The target is tRNA 2-thiouridine synthesizing protein B from Desulfovibrionales. The site is an acidic surface spanning helices, strands and loops, and the binder is an antibody Fv. All structures here are computed, and each change in binding reflects a model's assessment of the variant's interface, not a measurement.

Target sequence: MLFFVNKPEEKVLERIALVGGDEDKALLLVGDAAVLGTAHWEEKLEDMDVEDIYVAKDAVDARNIELSDNCEVVDYAQMVDLLLGSDEKVVSL

Starting antibody: VH: EVQLLESGGGLVQPGGSLRLSCAASGFTFSDRGMSWVRQAPGKGLEWVSSISGRRGNTYYADSVKGRFTISRDNSKNTLYLQMNSLRAEDTAVYYCARGYSRSGRAPSPMDVWGQGTTVTVSS VL: QAVLTQPASLSASPGASASLTCTLRSGIRARVRKIYWYQQKPGSPPQYLLRYSLVGPKQQGSGVPSRFSGSKDASANAGILLISGLQSEDEADYYCMITKSKRSVFGGGTKLTVL

The predicted pose of the binder on its target:
Amino acid sequence: MLFFVNKPEEKVLERIALVGGDEDKALLLVGDAAVLGTAHWEEKLEDMDVEDIYVAKDAVDARNIELSDNCEVVDYAQMVDLLLGSDEKVVSL
Amino acid sequence: EVQLLESGGGLVQPGGSLRLSCAASGFTFSDRGMSWVRQAPGKGLEWVSSISGRRGNTYYADSVKGRFTISRDNSKNTLYLQMNSLRAEDTAVYYCARGYSRSGRAPSPMDVWGQGTTVTVSS
Amino acid sequence: QAVLTQPASLSASPGASASLTCTLRSGIRARVRKIYWYQQKPGSPPQYLLRYSLVGPKQQGSGVPSRFSGSKDASANAGILLISGLQSEDEADYYCMITKSKRSVFGGGTKLTVL
């Protein structure tokens, strides 16, 4: 299940855990949600079965943040490929 | 130079116990997750267990859960696998492997492997 | 159904290319997954080759030749290890791996023979 996330809030993670249940999850982090890709959140995301974390390049470039090593930076074309070419269920939060 | 050296393998009867050790050198051991991976004769790779770096969170394959215990002593740079209630299907070469992640998360992809230690469970 | 499925064997000529496939079980999408590749030569431990993801680097392993690369086939729900310019030393067993539900899962492995 692929989650499109634009808010950096812990309540958003609670909703992801509820909607995703026991399914493995992928996150696409944009805007301010890029902070969820930092080491601070790594353990919580692992506990929620978040297997893959993608972070928008423009969000990283704008925010001088250090991402954890399990994150992958994606440009606009790659974000489109994730969202439109995926057979995964996509959930916007 | 990063090195991992397994020991403690041997011949044991079904129902017996063994403790494997893996001595690590050449890196900050407490910063890395560690794993055990086994390979039965003529078979493929099977992940057994992982342990995270500083927090020491443990994870097990269903085939060994409740029988095997992974642990680490960061002061001795040593990884352990306590194997109890051994079965014939546990016969394999057991590899120690270092997690790639510098955050110490586990499970993590394994970037450095030891040479393995052989466990034989036979009557 | 196995989580990862690999063909048991593959043969190719020196100088040719080989495509080693790793098919994920229905419900696990290769497109959004990081897929890790390992080489094991006879009598030796496995060696990490590379990971492939949508955007990640093609090679991660120390000393891995550039003729090793990764790709995906979304229509087949598969990761692909590409080996170009095959050499005799490429004859080995190759395993794919993913992390799922706090577990590492290997494929069954492919024995590559270079004739």
């Amino acid at each position: 299940m692929l989650f499109f996330v634009n808010k950096p809030e812990e309540k958003v993670l609670e909703r992801i855990a509820l909607v995703g249940g026991d399914e493995d999850k992928a996150l696409l982090l944009v805007g301010d949600a890029a902070v969820l890709g930092t080491a601070h959140w790594e353990e919580k995301l692992e506990d929620m079965d978040v297997e893959d974390i993608y972070v928008a390049k423009d969000a990283v470039d704008a925010r001088n943040i250090e991402l954890s090593d399990n994150c992958e930076v994606v440009d606009y074309a790659q974000m489109v490929d994730l969202l439109l070419g995926s057979d995964e269920k996509v959930v916007s939060l | 130079e990063v090195q991992l050296l397994e020991s403690g393998g041997g011949l044991v009867q079904p129902g017996g116990s063994l403790r494997l050790s893996c001595a690590a050198s050449g890196f900050t051991f407490s910063d890395r997750g560690m794993s055990w991976v086994r390979q039965a004769p003529g078979k493929g790779l099977e992940w057994v267990s992982s342990i995270s770096g500083r927090r020491g969170n443990t994870y097990y394959a269903d085939s060994v859960k409740g029988r095997f215990t992974i642990s680490r002593d960061n002061s001795k740079n040593t990884l352990y696998l306590q194997m109890n209630s051994l079965r014939a299907e546990d016969t394999a070469v057991y590899y120690c492997a270092r997690g790639y992640s510098r955050s110490g998360r586990a499970p993590s992809p394994m970037d450095v492997w030891g040479q393995g230690t052989t466990v034989t469970v036979s009557s | 159904q196995a989580v990862l499925t690999q063909p048991a064997s593959l043969s190719a000529s020196p100088g040719a290319s080989a495509s080693l496939t790793c098919t994920l079980r229905s419900g696990i999408r290769a497109r959004v997954r990081k897929i890790y590749w390992y080489q094991q030569k006879p009598g030796s431990p496995p060696q990490y080759l590379l990971r492939y993801s949508l955007v990640g680097p093609k090679q991660q392993g120390s000393g891995v030749p550039s003729r090793f690369s990764g790709s995906k086939d979304a229509s087949a729900n598969a990761g692909i290890l590409l080996i170009s310019g095959l050499q005799s030393e490429d004859e080995a067993d190759y395993y794919c791996m993913i992390t799922k539900s706090k577990r590492s899962v290997f494929g069954g492995g492919t024995k590559l023979t270079v004739l």

Numbering runs sequentially along each chain and follows no antibody scheme. At the start, heavy-chain R55 forms a salt bridge with target E43, and heavy-chain S103 hydrogen-bonds to target E42. Light-chain S53 hydrogen-bonds to target E72, while light-chain L54 rests against target Q78 and L82. Each variant is compared with the reference, the best design so far, which is initially this antibody.

The first variant combines heavy-chain R to H at position 105 with light-chain R to S at position 31 and K to Y at position 100. Together they weaken predicted affinity. In the reference, heavy-chain R105 lies against target E46, and light-chain R31 against target D81 and G85. The variant cannot be placed reliably, so its contacts are unknown, though shedding so much positive charge may be costly on an acidic site.

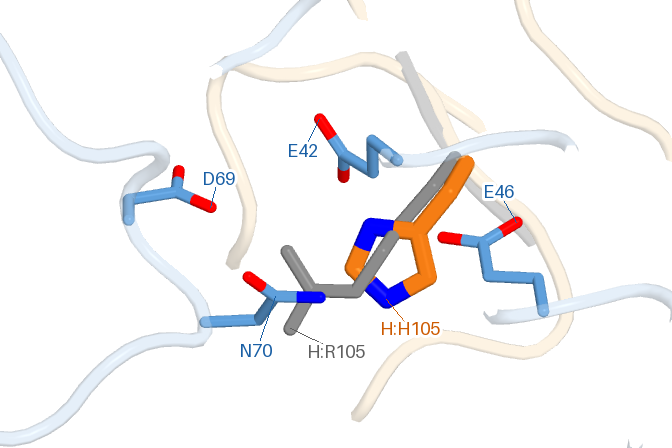
Heavy-chain R to H at position 105, overlaid on the reference pose near target E42, E46, D69 and N70, with the old side chain gray, the new one orange and target residues blue. Throughout, dashed lines are the polar contacts of just the one model drawn; the description keeps to bonds found in a majority of the models.

The variant with heavy-chain G to S at position 99 and R to Y at position 105 is predicted to bind more avidly, and becomes the reference. Position 99 has no steady target contact in either form. At 105, arginine against target E46 gives way to tyrosine against target E51. The ring may offer a better packing surface, although an indirect effect of the serine on loop shape is also possible.

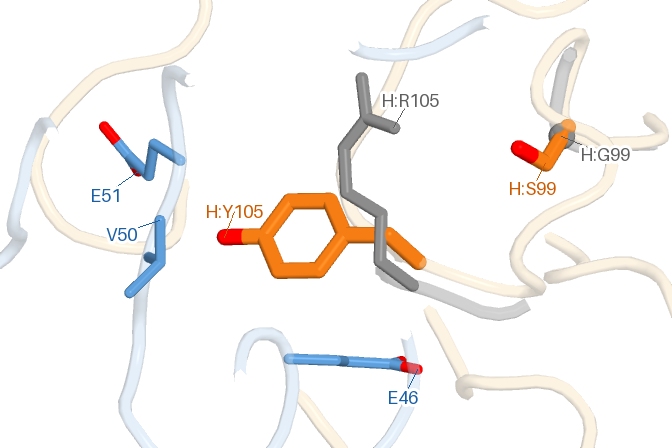
Heavy-chain R to Y at position 105 and G to S at position 99, with target E46, V50 and E51.

Light-chain T to L at position 99 and K to S at position 100 give a far weaker predicted binder than the reference. The old threonine only grazes target E51, and the lysine target D24 and E51. No dependable pose emerges for the variant, and such faint contacts do not explain so large a loss.

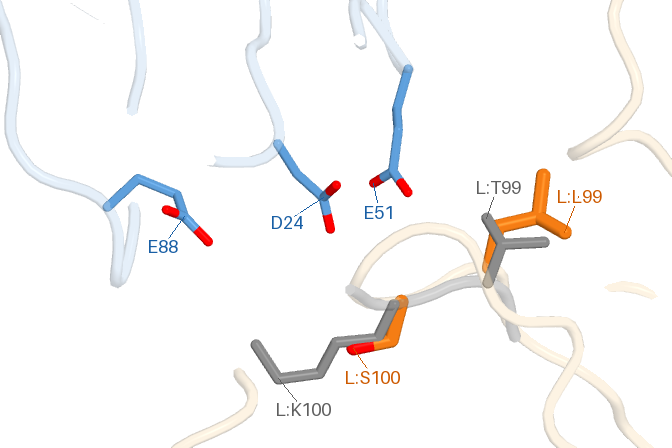
Light-chain T to L at position 99 and K to S at position 100, overlaid near target D24, E51 and E88.

Heavy-chain R to H at position 102, with light-chain S to E at position 53 and K to R at position 100, lowers predicted affinity. The histidine's backbone hydrogen-bonds to target D69, where the old arginine packed, and light-chain position 100 stays peripheral. Light-chain E53 replaces a hydrogen bond to target E72 with a like charge, and the salt bridge from light-chain R51 to that glutamate disappears. Repulsion is a plausible cause, though it is not tested alone.

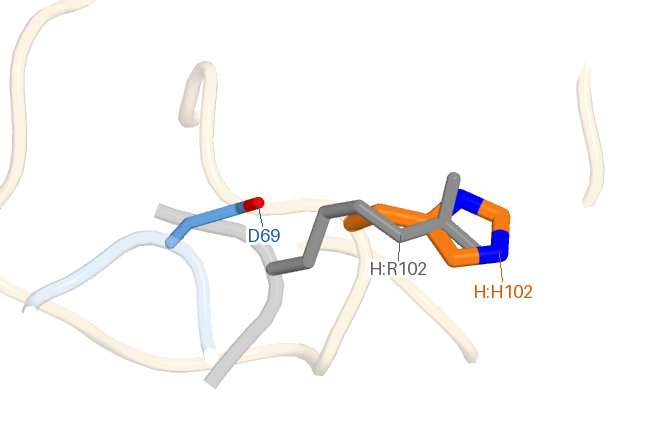
Heavy-chain R to H at position 102, beside target D69.

A variant carrying heavy-chain S to D at position 101 and G to H at position 104, plus light-chain L to H at position 54, is expected to bind far less avidly than the reference. Its placement is uncertain. The aspartate may be repelled by target D69, which the old serine brushes, and the light-chain histidine may be a poor substitute for leucine against target Q78, D81 and L82.

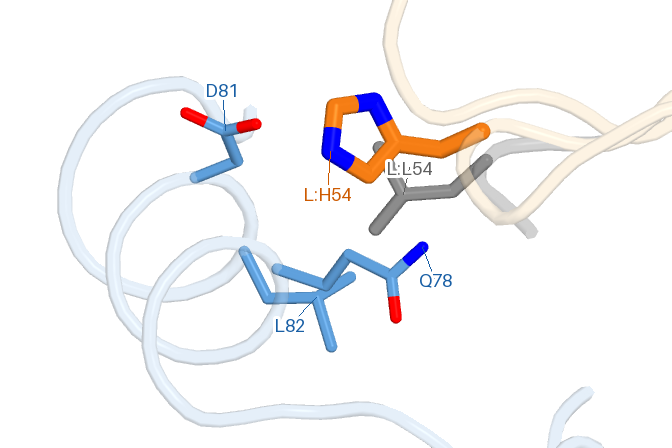
Light-chain L to H at position 54, overlaid near target Q78, D81 and L82.

Set against the reference, the variant with heavy-chain Y to N at position 59 and light-chain T to N at position 99 and K to Y at position 102 is a far weaker predicted binder. Of the replaced residues, only light-chain K102 is well engaged, with a salt bridge to target D49 and hydrogen bonds to target D22 and E51. Losing its charge may matter, but there is no reliable pose to confirm this.

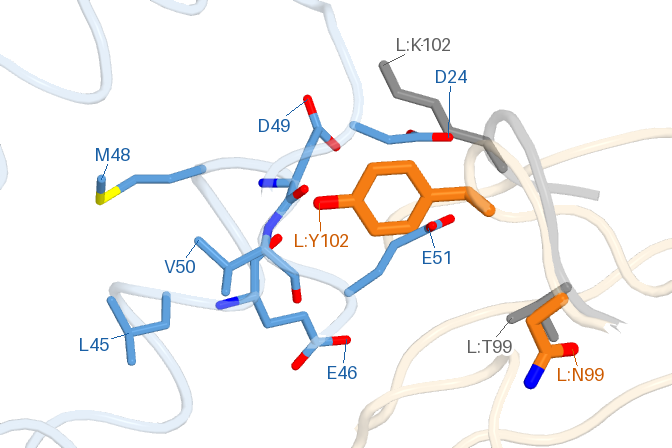
Light-chain K to Y at position 102 and T to N at position 99, overlaid near target D24, E46, D49 and E51.

In the light chain, R to S at position 29, K to S at position 100 and S to K at position 101 improve predicted affinity, and all pass into the reference. Position 29 shifts from target D87 to E88. Light-chain S100 hydrogen-bonds to target D24, which the lysine hardly reached, and position 101 keeps its backbone bond to that aspartate. Light-chain V32 also gains a backbone bond to target Y54. The same serine at 100 appeared earlier beside leucine at 99, which suggests that the leucine, or that pairing, caused the earlier loss.

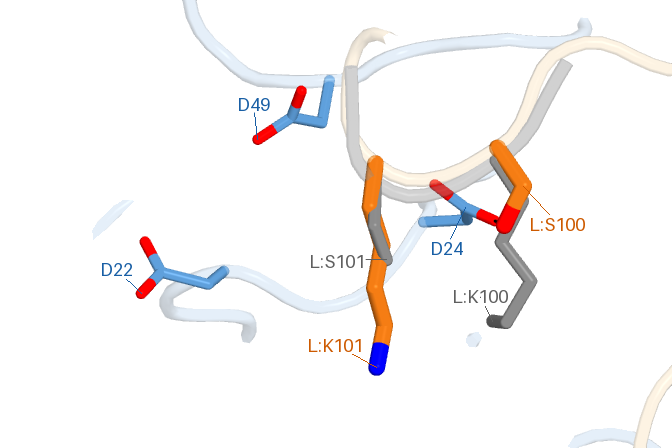
Light-chain K to S at position 100 and S to K at position 101, with target D22, D24 and D49.

With heavy-chain S to R at position 101 and R to H at position 102, and light-chain S to G at position 100, the antibody is predicted to bind less avidly than the reference. The new arginine reaches target N70, but the histidine gives up a salt bridge to target D69. Glycine, lacking a hydroxyl, loses the hydrogen bond to target D24. The added packing apparently does not repay these polar losses.

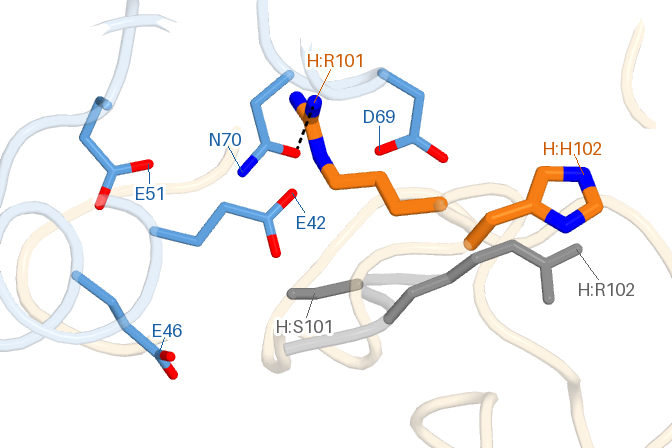
Heavy-chain S to R at position 101 and R to H at position 102, with target E42, D69 and N70.

Heavy-chain R to K at position 55, with light-chain S to Q at position 29 and S to K at position 53, makes a far weaker predicted binder. In the reference, heavy-chain R55 pairs with target E43 and D47, while light-chain S29 and S53 meet target E88 and E72 respectively. The variant has no trustworthy pose. Lysine may not span neighboring acids as arginine's broad tip does, and the serine sites may have little spare room.

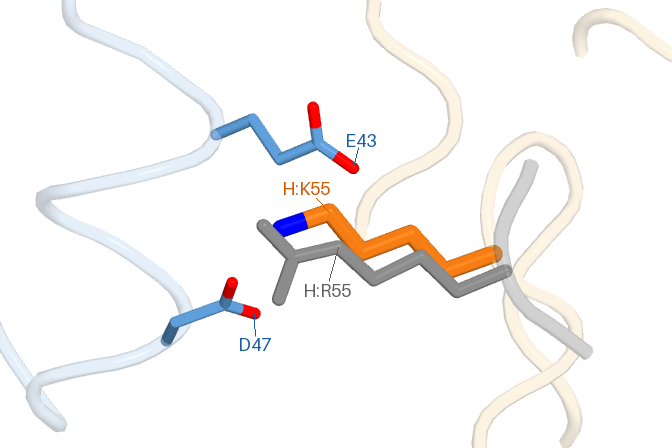
Heavy-chain R to K at position 55, overlaid near target E43 and D47.

Heavy-chain G to A at position 33 and S to T at position 52, with light-chain R to L at position 31, raise predicted affinity, and this variant becomes the reference. Neither heavy-chain position contacts the target steadily, before or after. The leucine loses arginine's hydrogen bond to the backbone of target G85, but packs against target S86 as well as D81 and G85. Elsewhere, heavy-chain Y105 gains contact with target E42 and E43, and the backbone of light-chain S29 bonds to target E88. Better packing may explain the gain, but no single substitution can claim it.

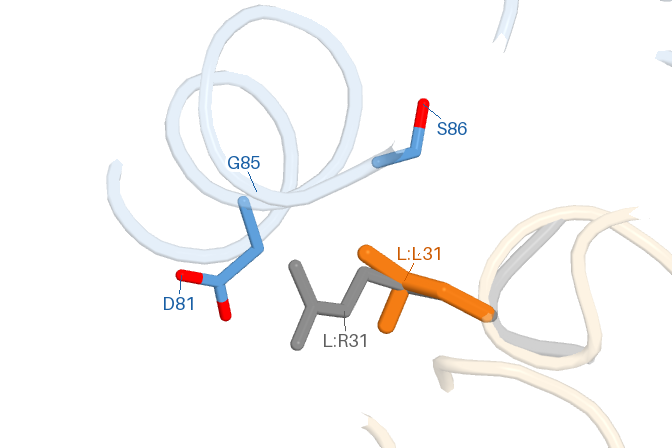
Light-chain R to L at position 31, with target D81, G85 and S86.

The variant with heavy-chain A to V at position 106 and light-chain L to K at position 31 and V to I at position 55 is expected to bind far less avidly than the reference. Position 106 stays marginal, and the isoleucine adds target Q78 to its contact with target E72. The lysine trades packing on target S86 for a hydrogen bond to the backbone of target G85. These modest shifts leave the size of the drop unexplained.

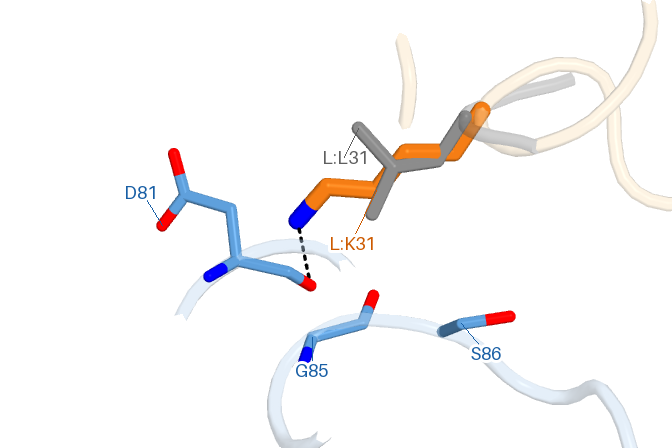
Light-chain L to K at position 31, with target D81, G85 and S86.

Light-chain L to I at position 31 and K to R at position 101 yield a roughly equivalent predicted binder, so the reference stays. Isoleucine keeps only the contact with target G85. Arginine preserves the backbone bonds to target D24 and E51 and adds a hydrogen bond to target D22, while light-chain R33 gains a salt bridge to target E88. The gains and losses may cancel.

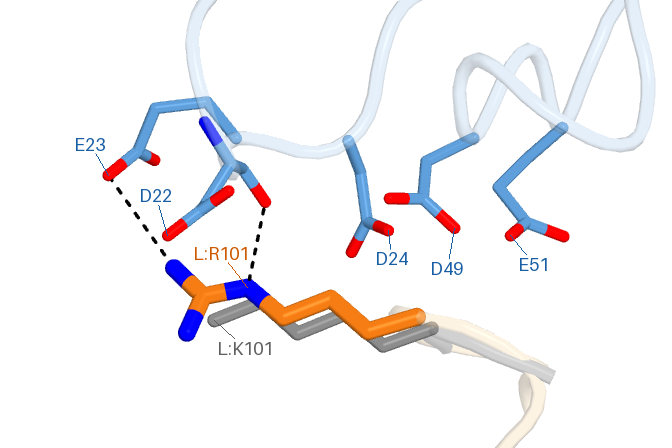
Light-chain K to R at position 101, with target D22, D24 and E51.

Light-chain S to R at position 29, K to H at position 34 and S to K at position 100 sharply weaken predicted affinity. Position 29 loses its backbone bond to target E88, and position 100 its hydrogen bond to target D24. The histidine still bonds to target D52, but light-chain R33 loses its salt bridge there, and light-chain V32 its backbone bond to target Y54. Even on an acidic surface, long basic residues seem poor replacements for well-placed serines.

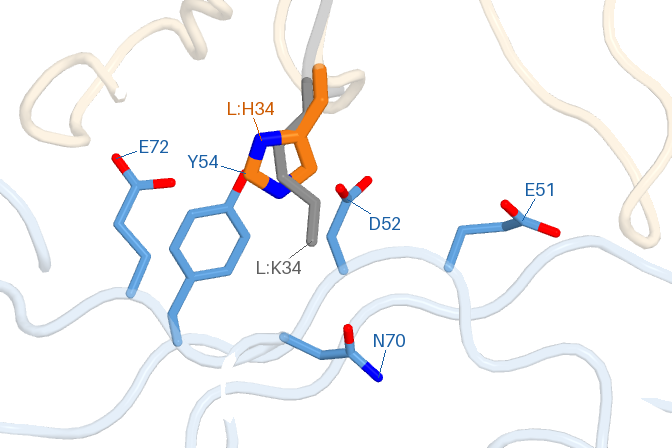
Light-chain K to H at position 34, with target D52, Y54 and E72.

A variant with heavy-chain S to Y at position 103 and light-chain G to R at position 27 and K to Y at position 102 is predicted to bind much less avidly than the reference. Heavy-chain Y103 lies against target D69 instead of hydrogen-bonding to target E42, and light-chain position 27 remains at the fringe. Light-chain Y102 still touches target E46 and bonds to target V50 and E51, but the salt bridge to target D49 is gone. Both variants with this tyrosine fare badly, hinting that the lysine's charge matters.

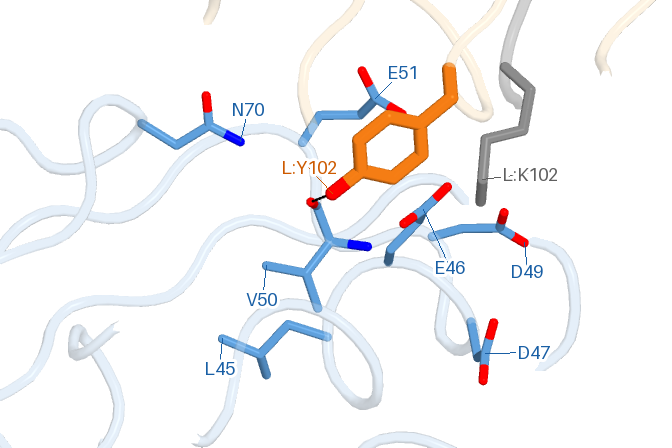
Light-chain K to Y at position 102, with target E46, D49, V50 and E51.

Compared with the reference, light-chain V to R at position 32, R to H at position 33 and K to N at position 101 produce a far weaker predicted binder. The new arginine gains a salt bridge to target E88 and packing on target L2 and S86, but lacks valine's backbone bond to target Y54. The histidine forfeits salt bridges to target D24 and D52, and the asparagine loses backbone bonds to target D24 and E51. One well-connected residue apparently cannot offset a disrupted network.

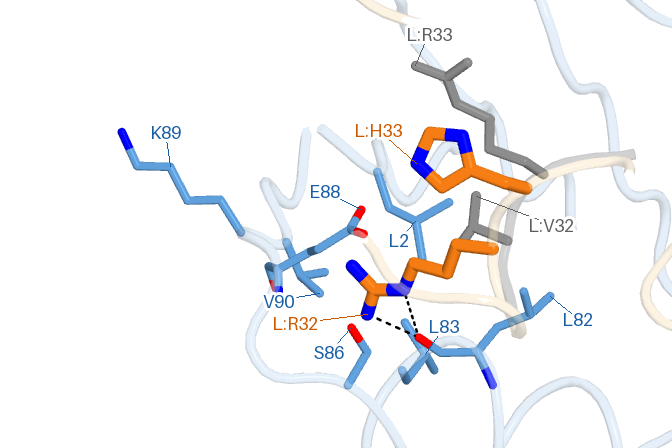
Light-chain V to R at position 32 and R to H at position 33, with target L2, L82, S86 and E88.

Heavy-chain Y to H at position 105 with light-chain L to G at position 31 reduces predicted affinity. Tyrosine covers target E42, E43 and E46, whereas the smaller histidine keeps only E43. Glycine abandons leucine's packing on target D81, G85 and S86 and merely skims target L82. Either loss of contact surface could contribute.

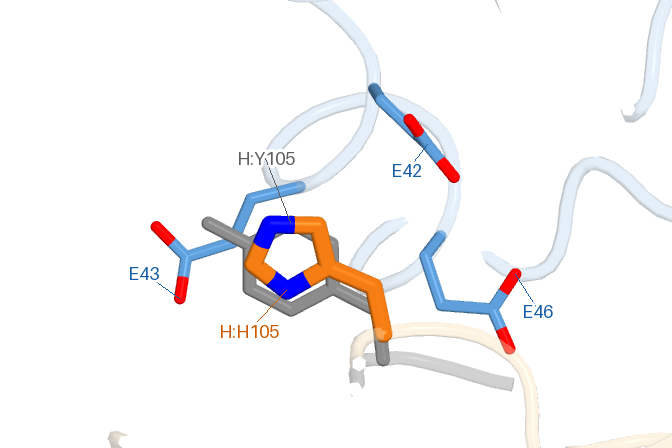
Heavy-chain Y to H at position 105, with target E42, E43 and E46.

The variant with heavy-chain R to H at position 55 and light-chain R to Y at position 33 and K to N at position 101 is expected to bind far less avidly than the reference. It removes the heavy-chain arginine paired with target E43 and D47 and the light-chain arginine paired with target D24 and D52. No reliable pose results, plausibly because both chains lose a charged anchor.

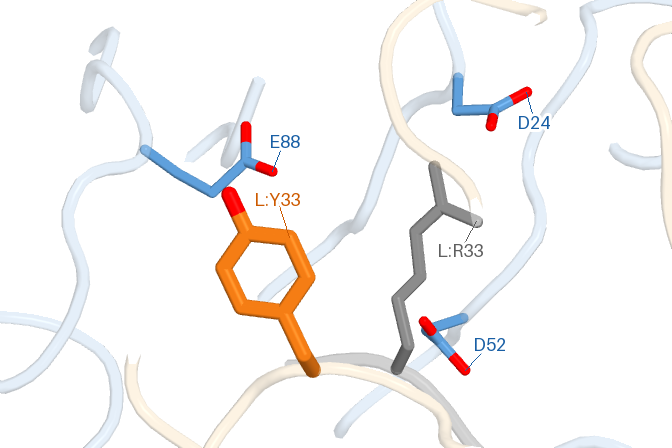
Light-chain R to Y at position 33, overlaid near target D24, D52 and E88.

The best design overall is the standing reference, which carries the new heavy-chain residues A33, T52, S99 and Y105 and the new light-chain residues S29, L31, S100 and K101. It is predicted to bind far better than the starting antibody, with moderate confidence in the modelled interface.

Final antibody: VH: EVQLLESGGGLVQPGGSLRLSCAASGFTFSDRAMSWVRQAPGKGLEWVSSITGRRGNTYYADSVKGRFTISRDNSKNTLYLQMNSLRAEDTAVYYCARSYSRSGYAPSPMDVWGQGTTVTVSS VL: QAVLTQPASLSASPGASASLTCTLRSGISALVRKIYWYQQKPGSPPQYLLRYSLVGPKQQGSGVPSRFSGSKDASANAGILLISGLQSEDEADYYCMITSKKRSVFGGGTKLTVL

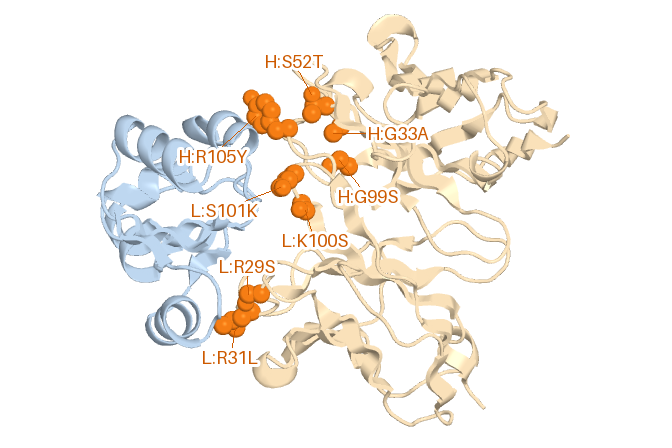
The whole final complex, with the target pale blue, the antibody pale orange and side chains that differ from the start as orange spheres.

Against this target, the predictions favor positive charge where it meets specific acids: heavy-chain R55 at target E43 and D47, light-chain R33 at target D24 and D52, light-chain R51 at target E72, and light-chain K102 at target D49. Between these anchors they favor small hydroxyl-bearing residues that make hydrogen bonds: heavy-chain S103 at target E42, and light-chain S53, T99 and S100 at target E72, E51 and D24 respectively. Light-chain S29, V32, K34 and K101 add bonds through their backbones.

For packing, they favor tyrosine at heavy-chain position 105 and leucine at light-chain positions 31 and 54. Isoleucine at light-chain 31 appears tolerated together with arginine at 101. Because substitutions come in groups, each preference is an inference. The predictions disfavor an acidic side chain beside target E72 or D69, bulky replacements for the hydrogen-bonding serines, shrinking the packing residues, and giving up an established salt bridge for contacts elsewhere.